# Binder substitutions against an MD-2-related lipid-recognition protein

The target is the MD-2-related lipid-recognition domain-containing protein from Pleocyemata.

Target sequence: MCGIVLMVVVMWWSSTSTAIRVDDKDGFVLCNVPQVAQIQEVEVKECNKWPCVAQAGRSGTYKITFTQQSDEVMFNIQSDIYAWVRLPFVHGGKRPVRVAIPGEKRKPLCRYATPACPVKPGVPTTITKSVTIPLQARMAQGNVLVEFIATDEQDQVVICFRAPVVVA

Starting binder: SKELLYKLFLKLVFDFSDEDIEEVLEFPDETFEEKYDKFYKAYNNSQGKKDSFEKAVKEYLKNQ

Modelled complex:
């Protein structure tokens, strides 16, 4: 009985998520700024390697697991999501520009957190949230580098990373 | 004017600051007409319809 239940739970969990390691060899990088948490895992639904494919006009779902390392709880956390893109009509596509993702500025994260806020020192916290990929993302040339920034109520950077995405 | 439309789209579609837009327009690689043509084509293609730019212009002007 226990073996059958464990197999079903493991199979369900494995079939609904893909985990992507925090590894700079695949184009995933941490931002070069002080961060008060350590990222343990970044998972993008239906993505098992970088770069992930994002469908313009559709939603993508992410899970980020991190452990905050400060001595204080965090009562509020919020995200800002940017994309570094090459656009043929901006600088001739020769250098990337940073654009904000619509609806993803100063976005409160606590309602998506497990366990719920406050975020406790040393306790892994998982954020699960969806992001709408705008149709104009199809204007990008080549890979898009998505930049995710989470900050707390003291404006400290909790986590910050960049990950490669291809828009379809 | 085309320049005004181009600036408005960079601001509204990509959330560019006024400083970013100035840098784009002053970049020495291409004429404004070349930048505009690339934008017009890329925007229409991204929306899946050839007249999407014209519709977006009409909508922006109506809401001015």
């Amino acid at each position: 009985m226990c073996g059958i239940v464990l197999m079903v739970v493991v199979m369900w969990w494995s079939s609904t998520s893909t985990a992507i390691r925090v590894d700079d060899k695949d184009g995933f990088v941490l931002c070069n700024v002080p961060q008060v948490a350590q990222i343990q895992e970044v998972e993008v639904k239906e993505c098992n390697k970088w770069p992930c494919v994002a469908q313009a006009g559709r939603s993508g779902t992410y899970k980020i697991t991190f452990t905050q390392q400060s001595d204080e709880v965090m009562f509020n956390i919020q995200s800002d999501i940017y994309a570094w893109v090459r656009l043929p009509f901006v600088h001739g596509g020769k250098r990337p520009v940073r654009v904000a993702i619509p609806g993803e500025k100063r976005k409160p994260l606590c309602r998506y957190a497990t366990p719920a806020c406050p975020v406790k020192p040393g306790v892994p916290t998982t954020i699960t949230k969806s992001v709408t990929i705008p149709l104009q993302a199809r204007m990008a040339q080549g890979n898009v580098l998505v930049e995710f920034i989470a900050t707390d109520e003291q404006d400290q950077v909790v986590i910050c990373f960049r990950a490669p995405v291809v828009v379809a | 004017s085309k320049e005004l439309l181009y600036k408005l789209f960079l601001k509204l579609v990509f959330d560019f600051s006024d400083e970013d837009i100035e840098e784009v327009l002053e970049f020495p690689d291409e004429t404004f007409e070349e930048k505009y043509d690339k934008f017009y084509k890329a925007y229409n293609n991204s929306q899946g319809k050839k007249d999407s730019f014209e519709k977006a212009v009409k909508e922006y002007l109506k809401n001015q």

Every structure and every effect on binding described here is computed, not measured.

## Helices 1 and 3 and the nearby loops

Would F14K + E30P help or hurt the starting design's interaction with the target? It is predicted to hurt badly. F14, on binder helix 1, lies against target L87, F89 and V99, while the binder's loop residue E30 only grazes target P88 and G92. The mutant cannot be placed reliably on the target. Burying a charged lysine among hydrophobic side chains is a likely cost, though proline may also distort the loop. The starting design remains the current lead.

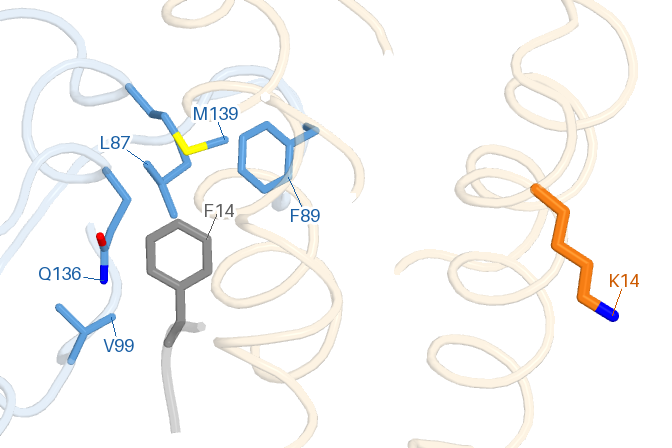
F14K is laid onto the earlier pose, with the old side chain gray, the new one orange, and target L87, F89, V99, Q136 and M139 blue. Here and below, any dashes link polar atoms that lie close in one sampled model; a bond that most other predictions lack is treated as absent in the text.

Does F14R + A42S raise binding? No, predicted binding falls steeply, and again no dependable bound arrangement emerges. Arginine puts a charge where F14 meets the hydrophobic patch, and serine adds a hydroxyl where A42, on binder helix 3, meets target F89 and M139. Neither substitution is tested alone, but the two mutants together suggest that position 14 takes a positive charge poorly.

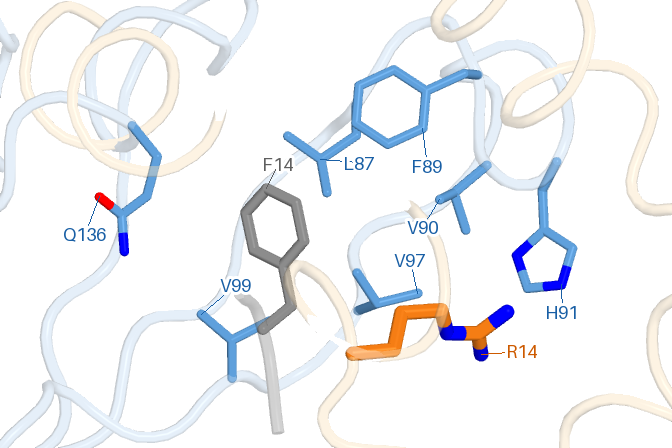
F14R is overlaid on the earlier pose among target residues including L87, F89, V97 and V99.

Is it true that Y43A costs the binder some of its binding? No, modelled binding is retained. Y43, on binder helix 3, rests against target M139, which alanine hardly reaches. Binder F39 and A42 also lose M139, and binder Q47 loses target L135. These contacts appear dispensable here, but with nothing gained, the current lead stays.

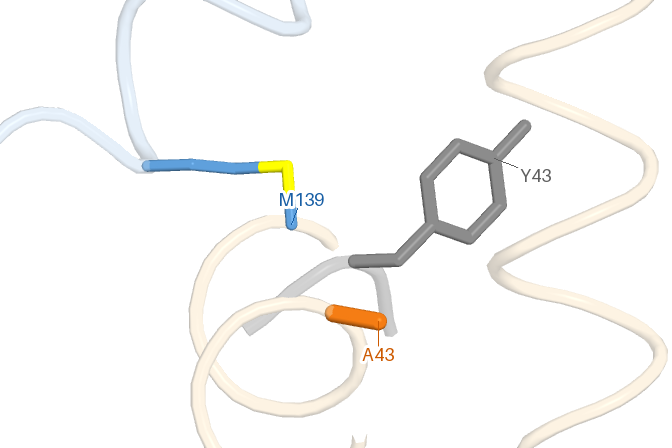
Y43A is shown beside target M139.

## The binder's loops and their neighbors

Does F27D make this binder stickier to the target? Yes, it is predicted to be stickier. The phenylalanine in this binder loop leans on target H91. Aspartate keeps that contact and adds a hydrogen bond, which probably suits the polar histidine ring better. Elsewhere, binder F9, V24 and K49 pick up target F89, H91 and L135, respectively, while binder Y6 stops packing against F89, and binder F39 and A42 leave M139. F27D is carried forward in the current lead.

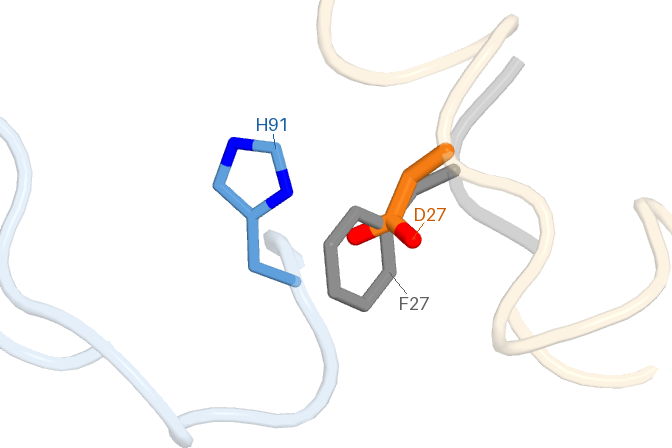
F27D is shown with target H91.

Would S1M + F16L bind any differently from the current lead? Essentially no differently, by the prediction. Binder position 1 has no lasting contact as serine or methionine. The binder's loop residue F16 spans target V90, V97 and V99, whereas leucine reaches only V97. A smaller hydrophobic side chain seems adequate here, though the pair is not kept.

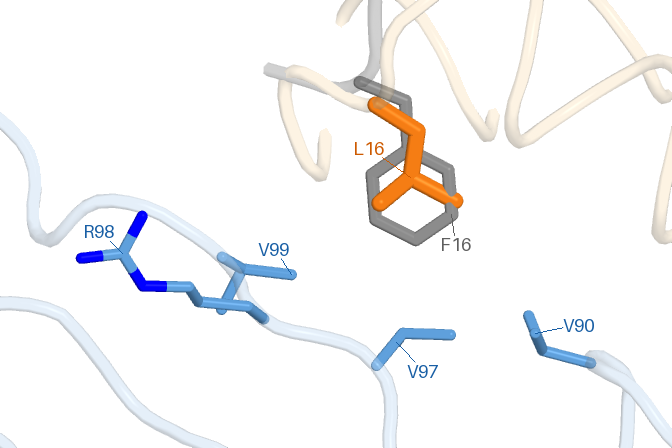
F16L appears with target V90, V97, R98 and V99.

Is the L10V + S46D mutant worse at binding than the current lead? Yes, it is computed to be worse. Position 10, on binder helix 1, touches target F89 either way. Loop position 46 trades contact with target M139 for a salt bridge to target R138, while binder Y6 regains packing on F89 and binder K49 loses L135. Valine's poorer fit to a helix or the new charge near M139 could be responsible. An added salt bridge does not guarantee a better design.

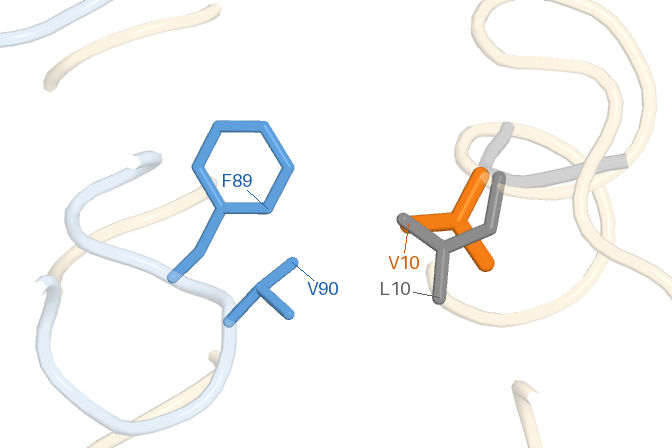
L10V is drawn next to target F89 and V90.

Would D29A help or hurt the interaction? Neither, really, in the prediction. The binder's loop residue D29 forms a salt bridge with target K94, and alanine makes no steady contact. Charge pairs exposed to water often contribute little, which may be the case here. The current lead keeps D29.

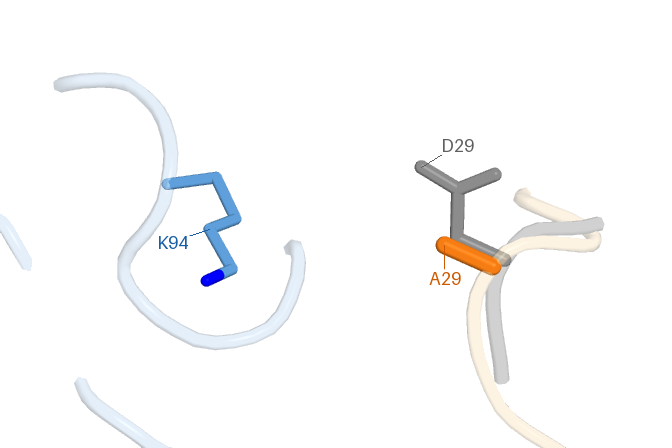
D29A is shown with target K94.

## Helices 1, 2 and 4 and the loop after helix 2

Does V24I + G48L raise binding? It does, according to the model. On binder helix 2, V24 touches target V90 and H91, and isoleucine keeps only V90. On helix 4, G48 has no steady partner, but leucine lies across L135, Q136 and M139 on a target helix. Binder F16 loses V90 and binder K49 loses L135. The leucine's new hydrophobic packing is a plausible source of the gain, although the pair cannot be separated. Both substitutions join the current lead.

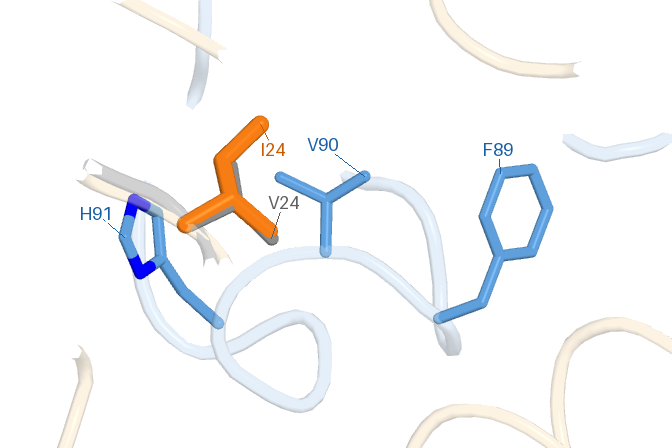
V24I appears with target F89, V90 and H91.

Is it true that Y6F + E30F costs the binder some binding? Yes, the predicted loss is large, and the mutant has no trustworthy placement. Y6, on binder helix 1, hydrogen-bonds to the backbone of target F89, and phenylalanine lacks the hydroxyl to do so. Binder E30 only brushes target H91 and G92, so a ring in that loop may be left exposed to water. Either change could contribute.

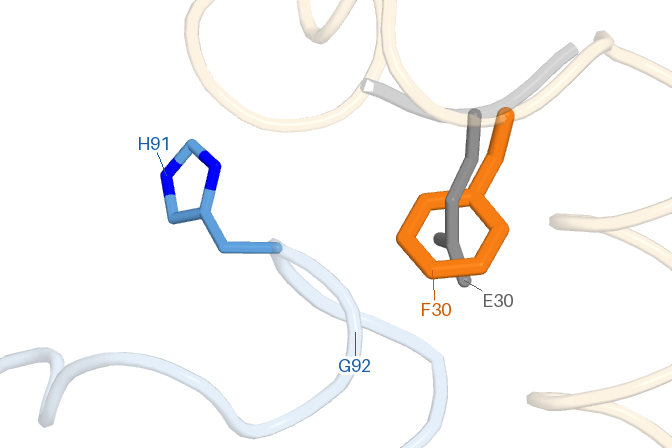
E30F is laid onto the earlier pose near target H91 and G92.

Does D27P make the binder stickier? No, it is expected to be less sticky. Binder D27 both touches and hydrogen-bonds to target H91, while proline holds on to nothing and also restricts the loop's backbone. Aspartate outranks both phenylalanine and proline at this position, which supports the idea that H91 favors a hydrogen-bonding partner.

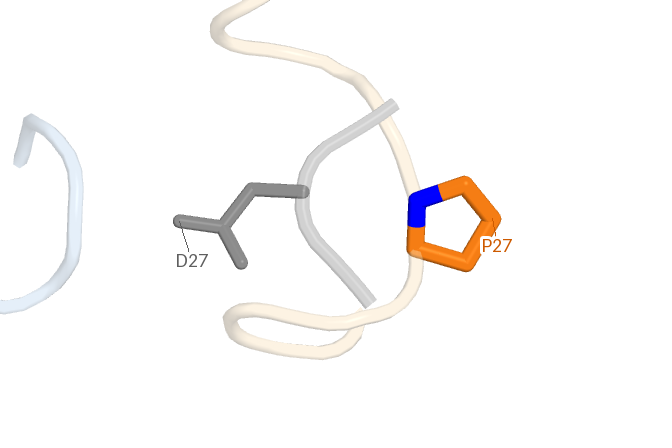
D27P is shown with the old binder laid onto the new pose and no target residue near enough to draw.

## Helix 3 and target P88 and F89

Would K38F + Q47E bind any differently from the current lead? Yes, far more weakly in the model. On binder helix 3, lysine and phenylalanine both lie against target P88 and F89. On helix 4, Q47 touches and hydrogen-bonds to target R138, and glutamate makes a salt bridge with it instead. Binder E30 also gains contact with target H91. These contacts look reasonable and do not explain the drop.

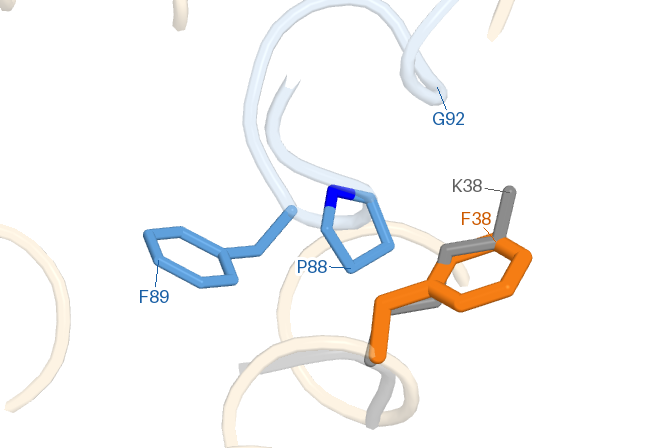
K38F is drawn with target P88, F89 and G92.

Is the K38V + L48Q mutant worse at binding than the current lead? Yes, it is predicted to be much worse. Valine at binder position 38 still meets target P88 and F89. Glutamine at 48, however, only skims target L135, where leucine covers L135, Q136 and M139, and binder Q47 stops packing against target R138. Losing that hydrophobic cover probably matters, though valine may share the blame.

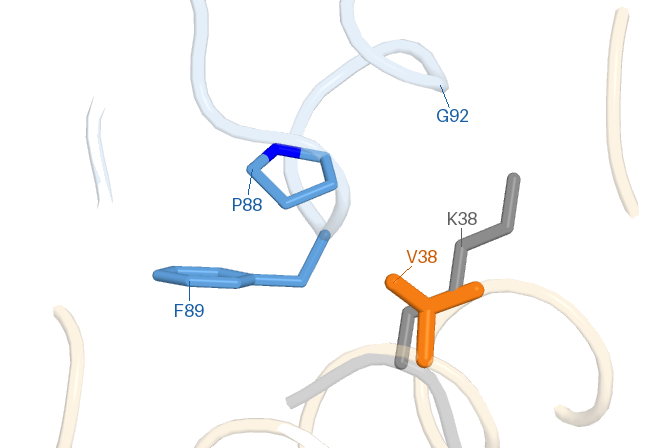
K38V appears beside target P88, F89 and G92.

Would D29Q + K38L help or hurt the interaction? It hurts, by the calculation. Binder position 29 exchanges its salt bridge to target K94 for a hydrogen bond, and leucine at 38 keeps the contacts with target P88 and F89. Since D29A makes little difference in an earlier lead, suspicion falls on position 38. Every mutant that replaces K38 fares worse, hinting that lysine offers something beyond packing, but each carries a second substitution.

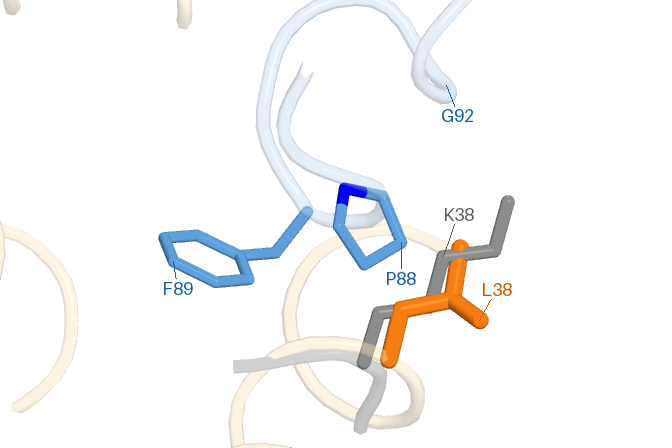
K38L is shown with target P88, F89 and G92.

## Around the target's loop from L87 to R95

Does E23I raise binding? It doesn't; predicted binding is flat. E23, on binder helix 2, forms a salt bridge with target R95, and isoleucine gives this up for a glancing contact with target H91. As at position 29, the charge pair seems to be optional. The current lead keeps E23.

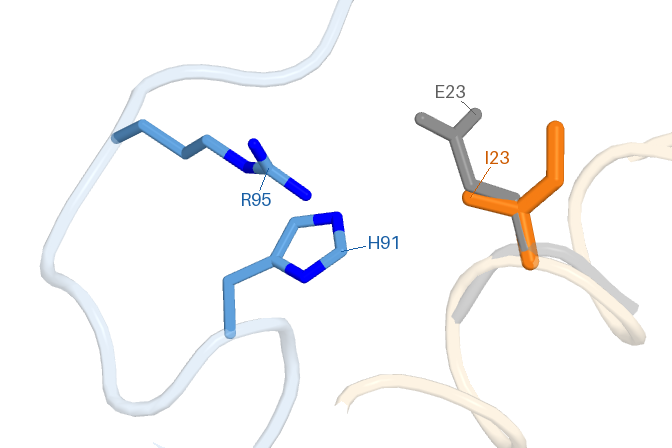
E23I is drawn with target H91 and R95.

Is it true that L10G + F16M costs the binder some binding? Yes, computed binding drops. Glycine removes the binder side chain that meets target F89, and methionine replaces F16's packing on target V97 and V99 with faint touches on L87, V90 and V97. Binder Q47 also loses its packing on target R138. Thinner hydrophobic contact is a likely cause, and glycine may loosen helix 1 as well.

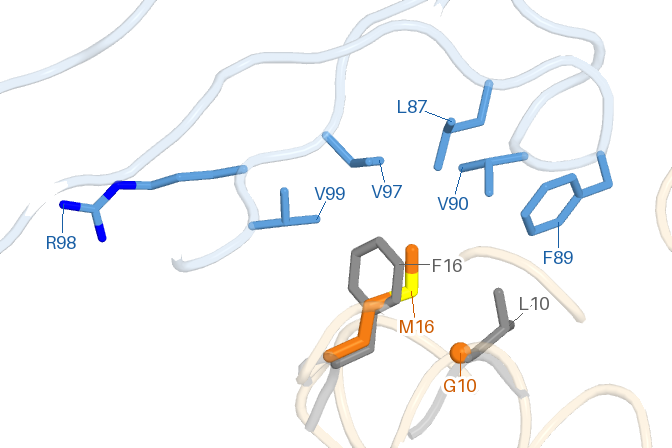
L10G + F16M appears with target L87, F89, V90, V97, R98 and V99.

Does F39V make the binder stickier? No, the model makes it less sticky. Both side chains reach target F89 from binder helix 3, and binder F16 even gains target L87, so the list of partners does not account for the result. Perhaps the larger aromatic ring fills the space beside F89 more completely, or supports the helix better than valine does.

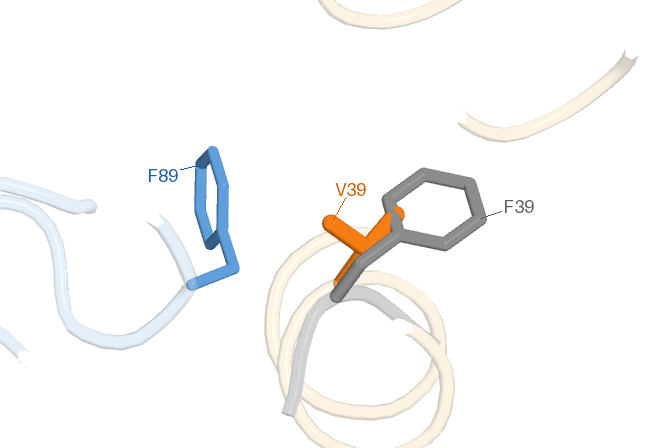
F39V is shown beside target F89.

Would L10I bind any differently from the current lead? Yes, it is predicted to bind more weakly. Isoleucine still touches target F89, but on binder helix 4, Q47 and L48 lose their packing on target R138 and M139, respectively. Isoleucine, like valine, branches close to the backbone, and that shape may shift how the binder sits. Being hydrophobic is apparently not enough at position 10.

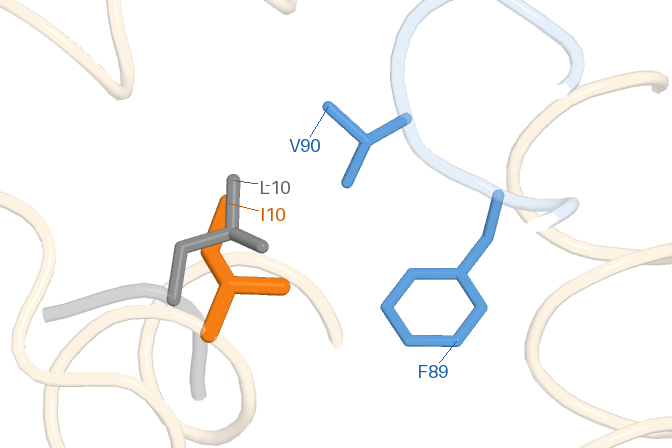
L10I is drawn with target F89 and V90.

## The surface around target F89 and M139

Is the K49M mutant worse at binding than the current lead? No, it is predicted to be better. K49, on binder helix 4, has no steady contact in the current lead, whereas methionine reaches both target F89 and M139. Its flexible, uncharged side chain seems well suited to the space between them. Binder L48 also gains target R138, although binder F9, V13 and K38 lose packing on target M139, Q136 and P88, respectively. K49M is carried forward.

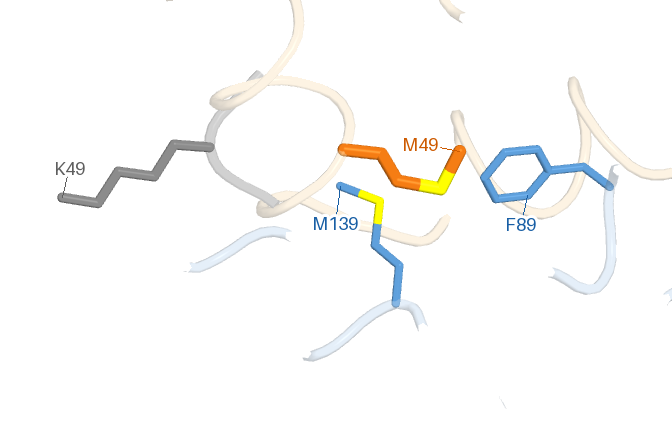
K49M is shown with target F89 and M139, the old binder laid onto the new pose.

Would L10F + F39I help or hurt the interaction? It is expected to hurt severely. Binder L10 and F39 both press against target F89, and the mutant yields no reliable bound structure from which to read new contacts. Enlarging one side chain while shrinking and branching the other may spoil the fit around F89 or disturb the binder's own fold.

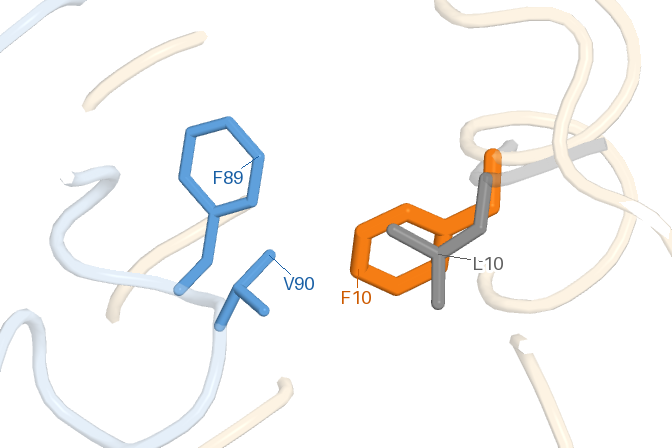
L10F appears with target F89 and V90.

## The whole interface

The best design carries V24I + F27D + G48L + K49M. It is predicted to bind far better than the starting design, and its interface is modelled with confidence.

Its sequence: SKELLYKLFLKLVFDFSDEDIEEILEDPDETFEEKYDKFYKAYNNSQLMKDSFEKAVKEYLKNQ

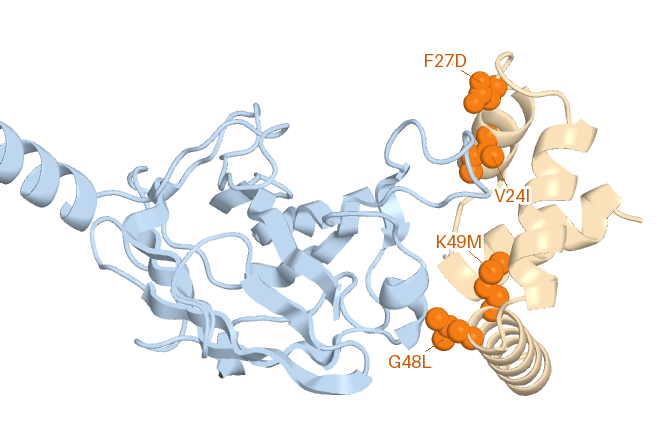
The final complex shows the target in pale blue and the binder in pale orange, with the side chains from V24I + F27D + G48L + K49M as orange spheres.

What does this target want from a binder? The predictions favor a closely fitted hydrophobic surround for target F89, supplied by binder F9, L10, F14, F39 and M49, with Y6 hydrogen-bonding to its backbone. They also favor nonpolar side chains at binder positions 48 and 49, covering the target helix around L135 and M139. Binder I24 and F16 extend the hydrophobic contact to target V90, V97 and V99, and leucine appears acceptable at 16. At position 27 the preference is for aspartate, which hydrogen-bonds to target H91 and, in the final design, also pairs with target R95. Binder D15 pairs with target K105, though no mutant tests its value.

The predictions argue against isoleucine at binder position 10, proline at 27 and valine at 39. With less certainty, because the evidence comes from paired substitutions, they discourage a positive charge at 14, a polar residue at 48, removing the hydroxyl of Y6 and replacing K38. The salt bridges from binder E23 and D29 and the ring of Y43 each appear dispensable, so those positions offer the most freedom.